Editing a minibinder against a MORN repeat protein

A loop phenylalanine, contacted by two binder helices at once, was the most distinctive residue of this site. It belongs to the target, a MORN repeat protein from Candidatus Cloacimonadota, whose sequence here may represent a single domain. All structures and binding outcomes described here were computed, and none was measured in an assay.

Target sequence: MLFIFIFSLAFGTAFAQNKSEEYLEVKTWKEPKNAVPFKELVLQDSIYLYKDKPFTGIAIERYPNGFLQRAATFVKGKQNGPMLMWYPDGSPQMSANFVNGYLQGRFLGWYNNGSVIYDLMINRGTYAGDNLFDEDASRASSEIEDREGEGPDNDQSQE

Starting binder, a 91-residue minibinder: DEEKREQLKEILEKIRELIEELAPDDEELQELYEELKELLEKDKDDVEDKDLKKLAKKIVKHIFKEYPDGNGNIIARLVAYIVIGYAVFME

Predicted structure:
């Protein structure tokens, strides 16, 4: 599956199998020729418009130094597919997934040095994942109730 | 140092702006933001790592619980800046 990100508009996204694969995909992400600047989008009634039409495509934002800061995927004016962010030096900062304007699916973030900060699976108002702030493995095995034990996903999912 | 302080100041301002866009009337979230700001304005040696992590997790948990249908772009960026603020502070 070497062509995964060339046509993310087809929604045939293959989830990276591990954090290193996701990091490399974000690090080597290539801006498509037809990307538009985020500042040229207008949010009206929860729909992003480009030249007065619901936007389908990729919008980008840059740091003053010219490096990419953010890239987001849209379908008919709603975020749908990946959103990527980078630090000013070009290293990956975040990879998120959207369905119909909502944050949904894997939500992964990195320190500037490439270590994982968070790796969450989002499902509208709930999440499951290894950790927030990439705590060591010993804490993950012994303190699963860090979310106060009342959410729908932490009741009996595991020990 | 001064560069770290300037970074944290910018991060806190972005967090504040995103909270205002997401949930201008959420008093609990505003109080949590002010707690975060107070910790990040202290010297690193005066703040225990576990306390800052716990507060950041509480904010993130609140956002996902209360705004499942909120603007996902704002939510993702807000969470990212909260976590980056922690990372910068602890460096």
């Amino acid at each position: 599956m070497l062509f995964i990100f060339i046509f993310s508009l087809a929604f045939g996204t293959a989830f990276a199998q591990n954090k290193s694969e996701e990091y490399l995909e974000v690090k080597t992400w290539k801006e498509p020729k037809n990307a538009v600047p985020f500042k040229e989008l207008v949010l009206q009634d929860s729909i992003y418009l480009y030249k007065d039409k619901p936007f389908t495509g990729i919008a980008i934002e840059r740091y003053p130094n010219g490096f990419l800061q953010r890239a987001a995927t849209f379908v008919k004016g709603k975020q749908n597919g990946p959103m990527l962010m980078w630090y000013p030096d070009g290293s990956p900062q975040m990879s998120a997934n959207f369905v119909n304007g909502y944050l949904q699916g894997r939500f992964l973030g990195w320190y500037n040095n490439g270590s994982v900060i968070y790796d969450l699976m989002i499902n509208r108002g709930t999440y499951a994942g290894d950790n927030l702030f990439d705590e060591d493995a010993s804490r993950a095995s012994s303190e699963i109730e860090d979310r106060e034990g009342e959410g729908p996903d932490n009741d009996q999912s595991q020990e | 140092d001064e560069e770290k302080r300037e970074q944290l100041k910018e991060i806190l301002e972005k967090i504040r702006e995103l909270i205002e866009e997401l949930a201008p009337d959420d008093e609990e979230l505003q109080e949590l933001y002010e707690e975060l700001k107070e910790l990040l304005e202290k010297d690193k040696d005066d703040v225990e790592d576990k306390d800052l992590k716990k507060l950041a997790k509480k904010i993130v948990k609140h956002i996902f619980k209360e705004y499942p249908d909120g603007n996902g772009n704002i939510i993702a960026r807000l969470v990212a800046y909260i976590v980056i603020g922690y990372a910068v502070f602890m460096e």

That phenylalanine, Phe133, lay with Leu132 beside a face of strands rich in aromatic residues and methionines. The binder's fourth helix ran across this face, while its third helix reached Phe133 and the area around target Phe107 and Tyr127. Each new design was made from the best design so far and compared with it.

1. Binder valine 83, in the fourth helix, was changed to phenylalanine. The valine had touched target Ile117, Tyr118 and Phe133. Computed binding went up, making this the best design so far. The ring kept those partners and also reached target Leu120, Asn131 and Leu132, so it probably filled a largely hydrophobic space that valine had left partly empty.

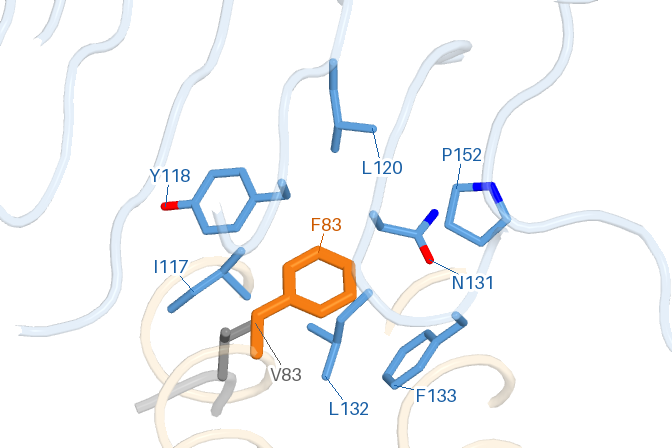
Valine 83 to phenylalanine, with the old side chain in gray, the new one in orange and target residues, including Ile117, Tyr118, Leu132 and Phe133, in blue. The close-ups each come from a single predicted structure, whose polar contacts are dashed; the description keeps to bonds found in a majority of the models.

2. Alanine 76 to arginine replaced a small side chain in the binder's fourth helix that rested against target Leu103 and Phe107. The edit was predicted to be severely damaging and was dropped. The complex could not be modelled with confidence, leaving no new contacts to interpret. A long, charged side chain was presumably hard to accommodate in so nonpolar a spot.

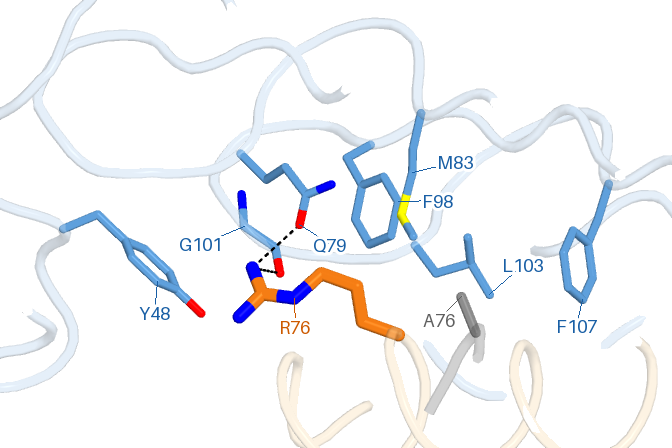
Alanine 76 to arginine, shown with target Met83, Phe98, Leu103 and Phe107.

3. Two binder edits came together, alanine 56 to isoleucine in the third helix and asparagine 73 to methionine in the fourth. Ala56 had touched target Phe133, and Asn73 had hydrogen-bonded to target Gln79. The pair outperformed the best design so far in silico, and both edits were kept. The binder shifted its pose, with Ile56 still against Phe133. Met73 lay against target Phe38, Gln79 and Met83 and bonded to Gln79 through its backbone. Extra nonpolar contact plausibly helped, although the credit could not be divided between the edits.

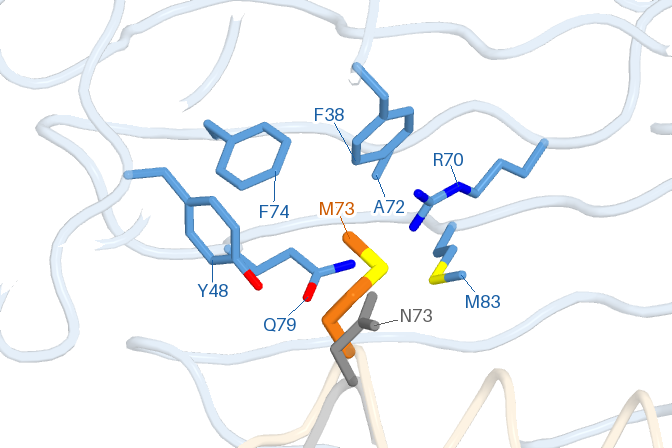
Asparagine 73 to methionine, among target Phe38, Phe74, Gln79 and Met83.

4. In the binder's fourth helix, valine 79 went to tyrosine and alanine 80 to methionine. The old residues had contacted target Phe107 and Met94, respectively. Computed binding stayed about level, and neither edit was carried forward. Tyr79 added target Leu103, and Met80 added target Met85 and Gln93. Binder Phe64, however, lost Leu103 and Ile122, so the larger side chains may have mostly redistributed the packing.

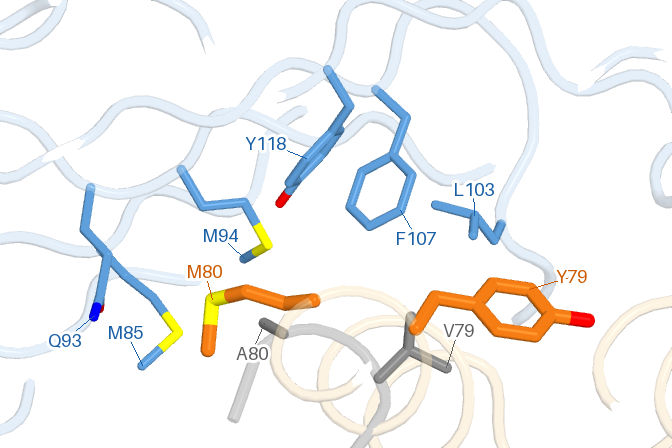
Valine 79 to tyrosine and alanine 80 to methionine, with target Met85, Gln93, Met94, Leu103 and Phe107.

5. Binder glycine 72, early in the fourth helix, was changed to asparagine. Its backbone had hydrogen-bonded to that of target Gly101. The edit was predicted to be tolerated but brought no gain, so glycine stayed. Asn72 touched target Phe98 and Tyr102 and bonded to the backbone of Leu103. The bond to Gly101 disappeared, as did a salt bridge between binder Asp69 and target Arg124, and these gains and losses may have cancelled.

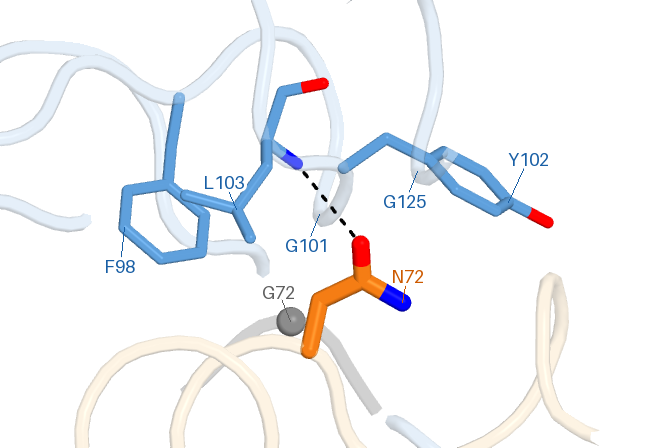
Glycine 72 to asparagine, beside target Phe98, Gly101, Tyr102 and Leu103.

6. This design combined tyrosine 67 to histidine, in a binder loop, with isoleucine 84 to alanine, in the fourth helix. Tyr67 had made no lasting contact with the target, while Ile84 had leaned on target Tyr87 and Gln93. Together the edits were predicted to be advantageous, and both passed into the best design so far. His67 also stayed clear of the target, Ala84 only grazed the old partners, and binder Phe64 picked up target Gly125. The contacts offered no clear explanation. Less bulk at 84 may have let the helix settle, but an indirect effect of the histidine was also possible.

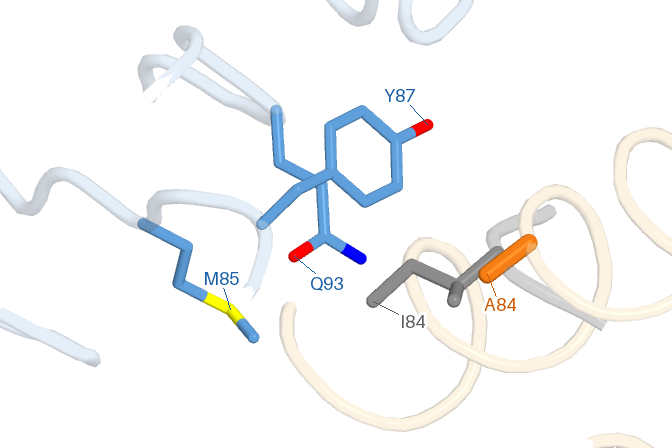
Isoleucine 84 to alanine, with target Met85, Tyr87 and Gln93.

7. Alanine 80 to valine was paired with phenylalanine 83 to tryptophan. Binder Ala80 had touched target Met85 and Met94, with a backbone hydrogen bond to Gln93, and binder Phe83 had sat among target Ile117, Tyr118, Leu132 and Phe133. Computed binding fell steeply, and both edits were discarded. The new side chains kept much the same neighbours, but the bond to Gln93 was gone, binder Ile56 lost Phe133, and binder Ala76 lost Phe107. Either the larger ring or the branched valine could have disturbed the seating of the helix.

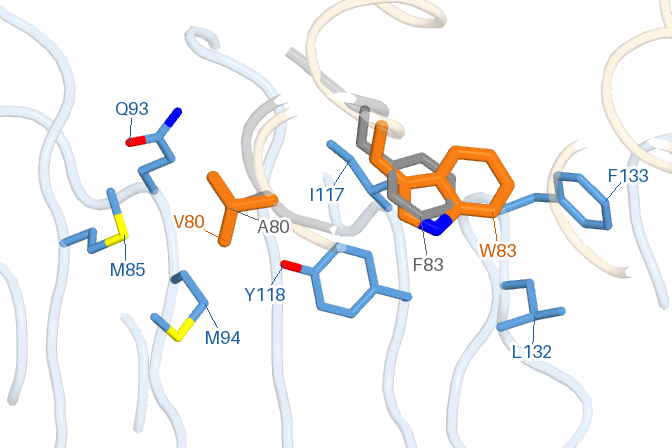
Alanine 80 to valine and phenylalanine 83 to tryptophan, with target Met85, Gln93, Met94, Tyr118 and Phe133.

8. Binder phenylalanine 83 was changed to arginine, and alanine 84 back to isoleucine. The first had occupied the pocket between target Ile117 and Phe133, and the second had only brushed target Tyr87 and Gln93. The design underperformed by a wide margin in silico and was set aside. Arg83 retained Tyr118 and Phe133 and bonded to the backbone of Leu132, but it gave up Ile117, which Ile84 now touched. A charge in this hydrophobic pocket seemed the likelier problem, though the returning isoleucine may have added to it.

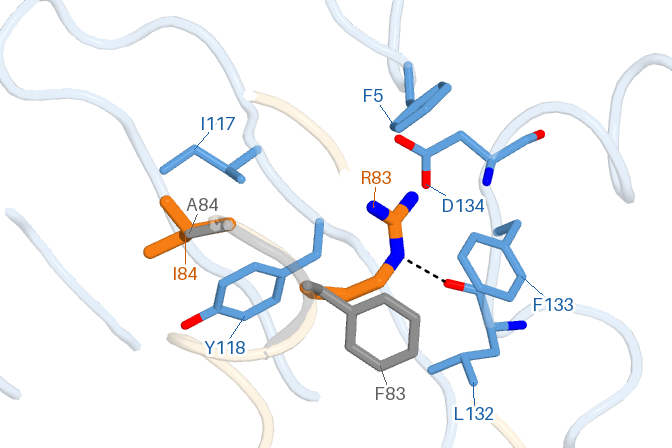
Phenylalanine 83 to arginine and alanine 84 to isoleucine, with the old binder laid onto the new pose near target Ile117, Tyr118, Leu132 and Phe133.

9. Aspartate 69 to alanine, in a binder loop, came with tyrosine 86 to lysine, in the fourth helix. Asp69 had been in marginal contact with target Tyr102, and Tyr86 had lain against target Tyr111 and Phe133. The combination was predicted to be damaging and was not kept. Ala69 made no steady contact, and Lys86 hydrogen-bonded to Tyr111 but left Phe133. Binder Phe64 also lost target Leu103, Phe107 and Ile122. Weaker aromatic packing probably contributed, although neither edit was tried alone.

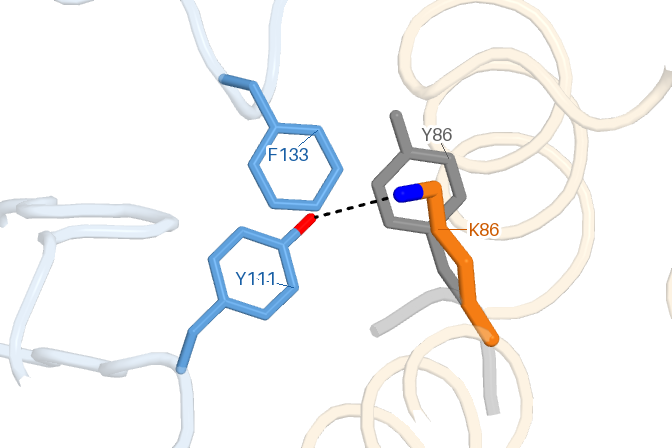
Tyrosine 86 to lysine, next to target Tyr111 and Phe133.

10. Glutamine 7 to alanine altered a residue of the binder's first helix that had no regular partner on the target. Computed binding hardly moved, and glutamine was retained. The alanine was equally out of contact, which probably explained the indifference. A salt bridge appeared between binder Lys57 and target Glu135 without evident benefit.

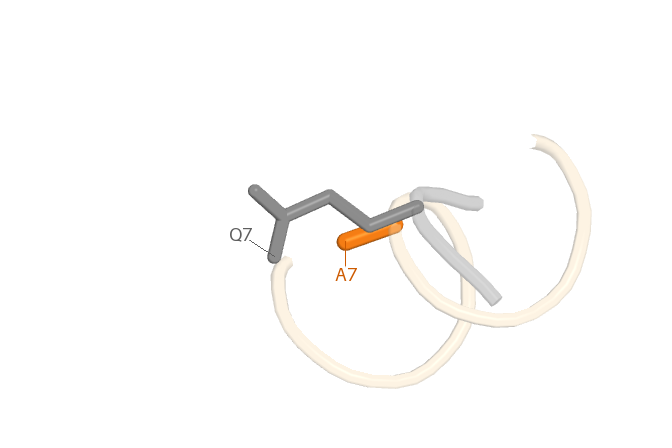
Glutamine 7 to alanine, with no target residue close enough to draw.

11. Binder glutamine 7, away from the interface, went to glutamate, while phenylalanine 83, in contact with target Ile117, Tyr118, Leu132 and Phe133, returned to valine. Computed binding dropped sharply, and the best design so far stood. Glu7 made no lasting contact, and Val83 held Ile117 and Tyr118 but fell short of Leu132 and Phe133. Since the opposite edit at 83 had helped on its own in design 1, losing the ring was the probable cause.

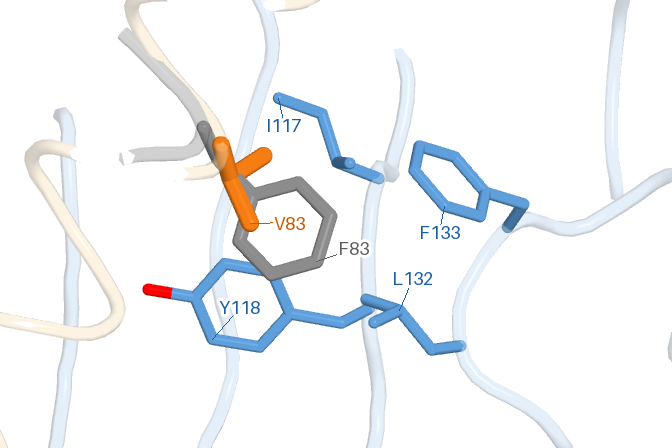
Phenylalanine 83 to valine, with target Ile117, Tyr118, Leu132 and Phe133.

12. The binder's fourth helix received alanine 76 to valine and tyrosine 81 to histidine. Ala76 had touched target Leu103 and Phe107, while Tyr81 had hydrogen-bonded to target Gln69 and rested on Met85. In silico the design performed about as well as the best design so far and did not replace it. Val76 extended its contacts to target Met83, Met94 and Phe98, whereas His81 lost the hydrogen bond and only skimmed Met85 and Gln93. A gain at one position may have offset a loss at the other. Position 76 apparently had room for a modest nonpolar side chain.

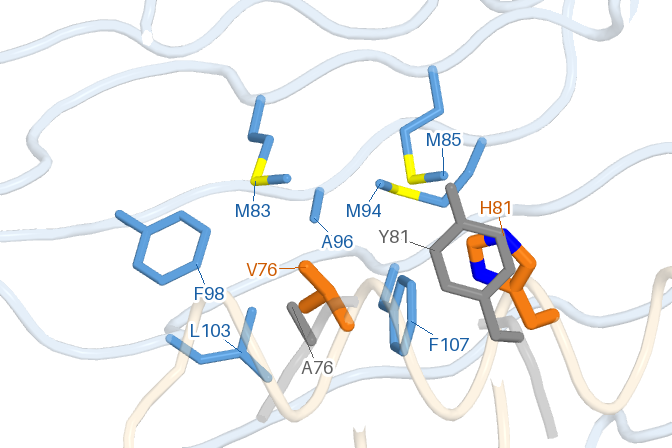
Alanine 76 to valine and tyrosine 81 to histidine, with target Met83, Met85, Met94, Phe98, Leu103 and Phe107.

13. Binder lysine 53, in the third helix, was changed to tryptophan, and phenylalanine 83 to leucine. Both old residues had touched target Phe133, with Phe83 also meeting Ile117, Tyr118 and Leu132. The edits were predicted to be highly damaging, and neither was kept. The pose shifted, with Trp53 still on Phe133. Leu83 lay against target Phe107, Tyr118 and Leu120, having left Ile117, Leu132 and Phe133. This suggested that the pocket needed shape as well as hydrophobicity, although the bulky tryptophan could also have displaced the binder.

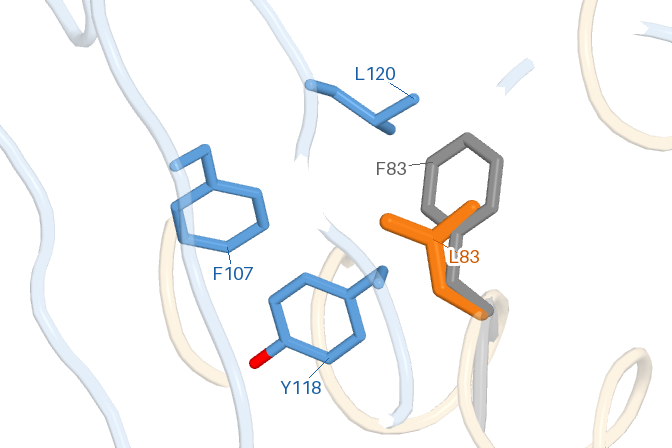
Phenylalanine 83 to leucine, with the old binder laid onto the new pose beside target Phe107, Tyr118 and Leu120.

14. Methionine 90 to glutamine changed the far end of the binder's fourth helix, where the methionine had made no persistent contact. The edit was predicted to be neutral and was not adopted. Glutamine likewise found no partner on the target, so the position probably had little bearing on the interface.

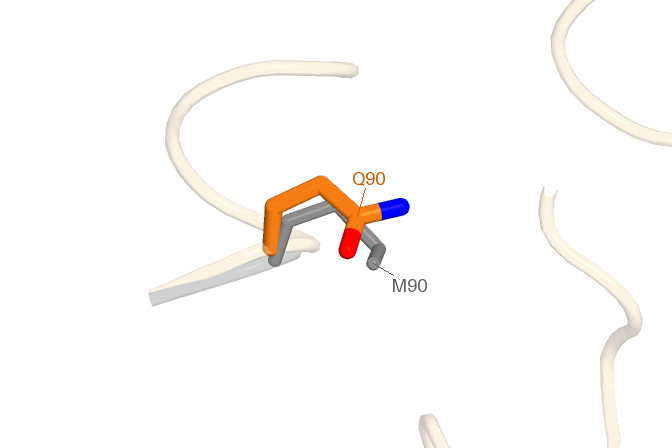
Methionine 90 to glutamine, with no target residue near enough to be shown.

15. Phenylalanine 64 to leucine, in the binder's third helix, accompanied alanine 76 to threonine, in the fourth. Phe64 had spanned target Leu103, Phe107, Ile122, Gly125 and Tyr127, and Ala76 had shared the first two. This design underperformed in silico, and both edits were dropped. Leu64 kept only Tyr127, while Thr76 held its partners and added target Phe98. The lost reach of the ring was a likely cause, though a hydroxyl in nonpolar surroundings may also have cost something.

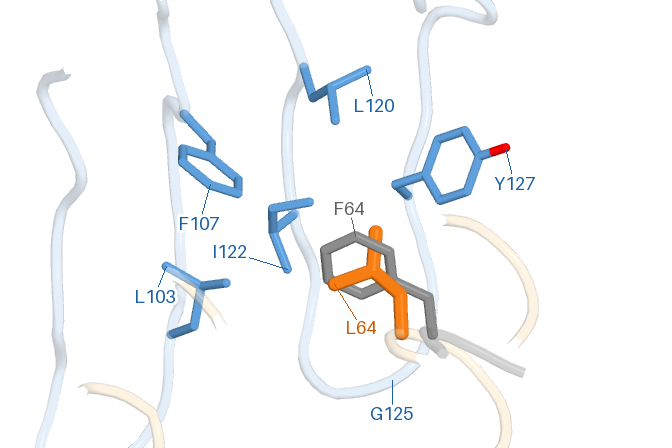
Phenylalanine 64 to leucine, with target Leu103, Phe107, Ile122, Gly125 and Tyr127.

Design 6 was the best overall, with a confidently modelled interface and computed binding far above that of the start. It carried alanine 56 to isoleucine, tyrosine 67 to histidine, asparagine 73 to methionine, valine 83 to phenylalanine and isoleucine 84 to alanine.

Final binder: DEEKREQLKEILEKIRELIEELAPDDEELQELYEELKELLEKDKDDVEDKDLKKLIKKIVKHIFKEHPDGNGMIIARLVAYIFAGYAVFME

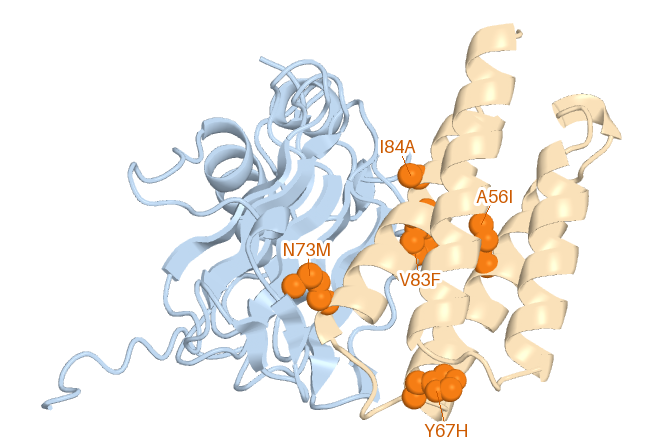
The final complex, with the target in pale blue, the binder in pale orange and the side chains that differ from the start as orange spheres.

For this target, the predictions favored a mostly hydrophobic interface with closely fitted side chains. The clearest preference was for phenylalanine at binder position 83, among target Ile117, Tyr118, Leu132 and Phe133. It improved on valine as a lone edit, and designs with tryptophan, arginine or leucine there fared much worse, though each carried a second edit. Paired edits also supported keeping binder Phe64 against target Leu103, Phe107 and Tyr127, and binder Tyr86 against target Tyr111 and Phe133. Binder Met73, near target Phe38 and Met83, was favored jointly with Ile56 on Phe133, as was a small alanine at 84 together with His67.

Binder position 76 appeared to suit a small nonpolar residue, alanine or perhaps valine, and arginine there was strongly disfavored. Added bulk at 79 and 80 brought no predicted gain, nor did edits at 7 and 90, away from the interface. Above all, the predictions argued against putting a charge into the hydrophobic pockets or shrinking the aromatic side chains that filled them.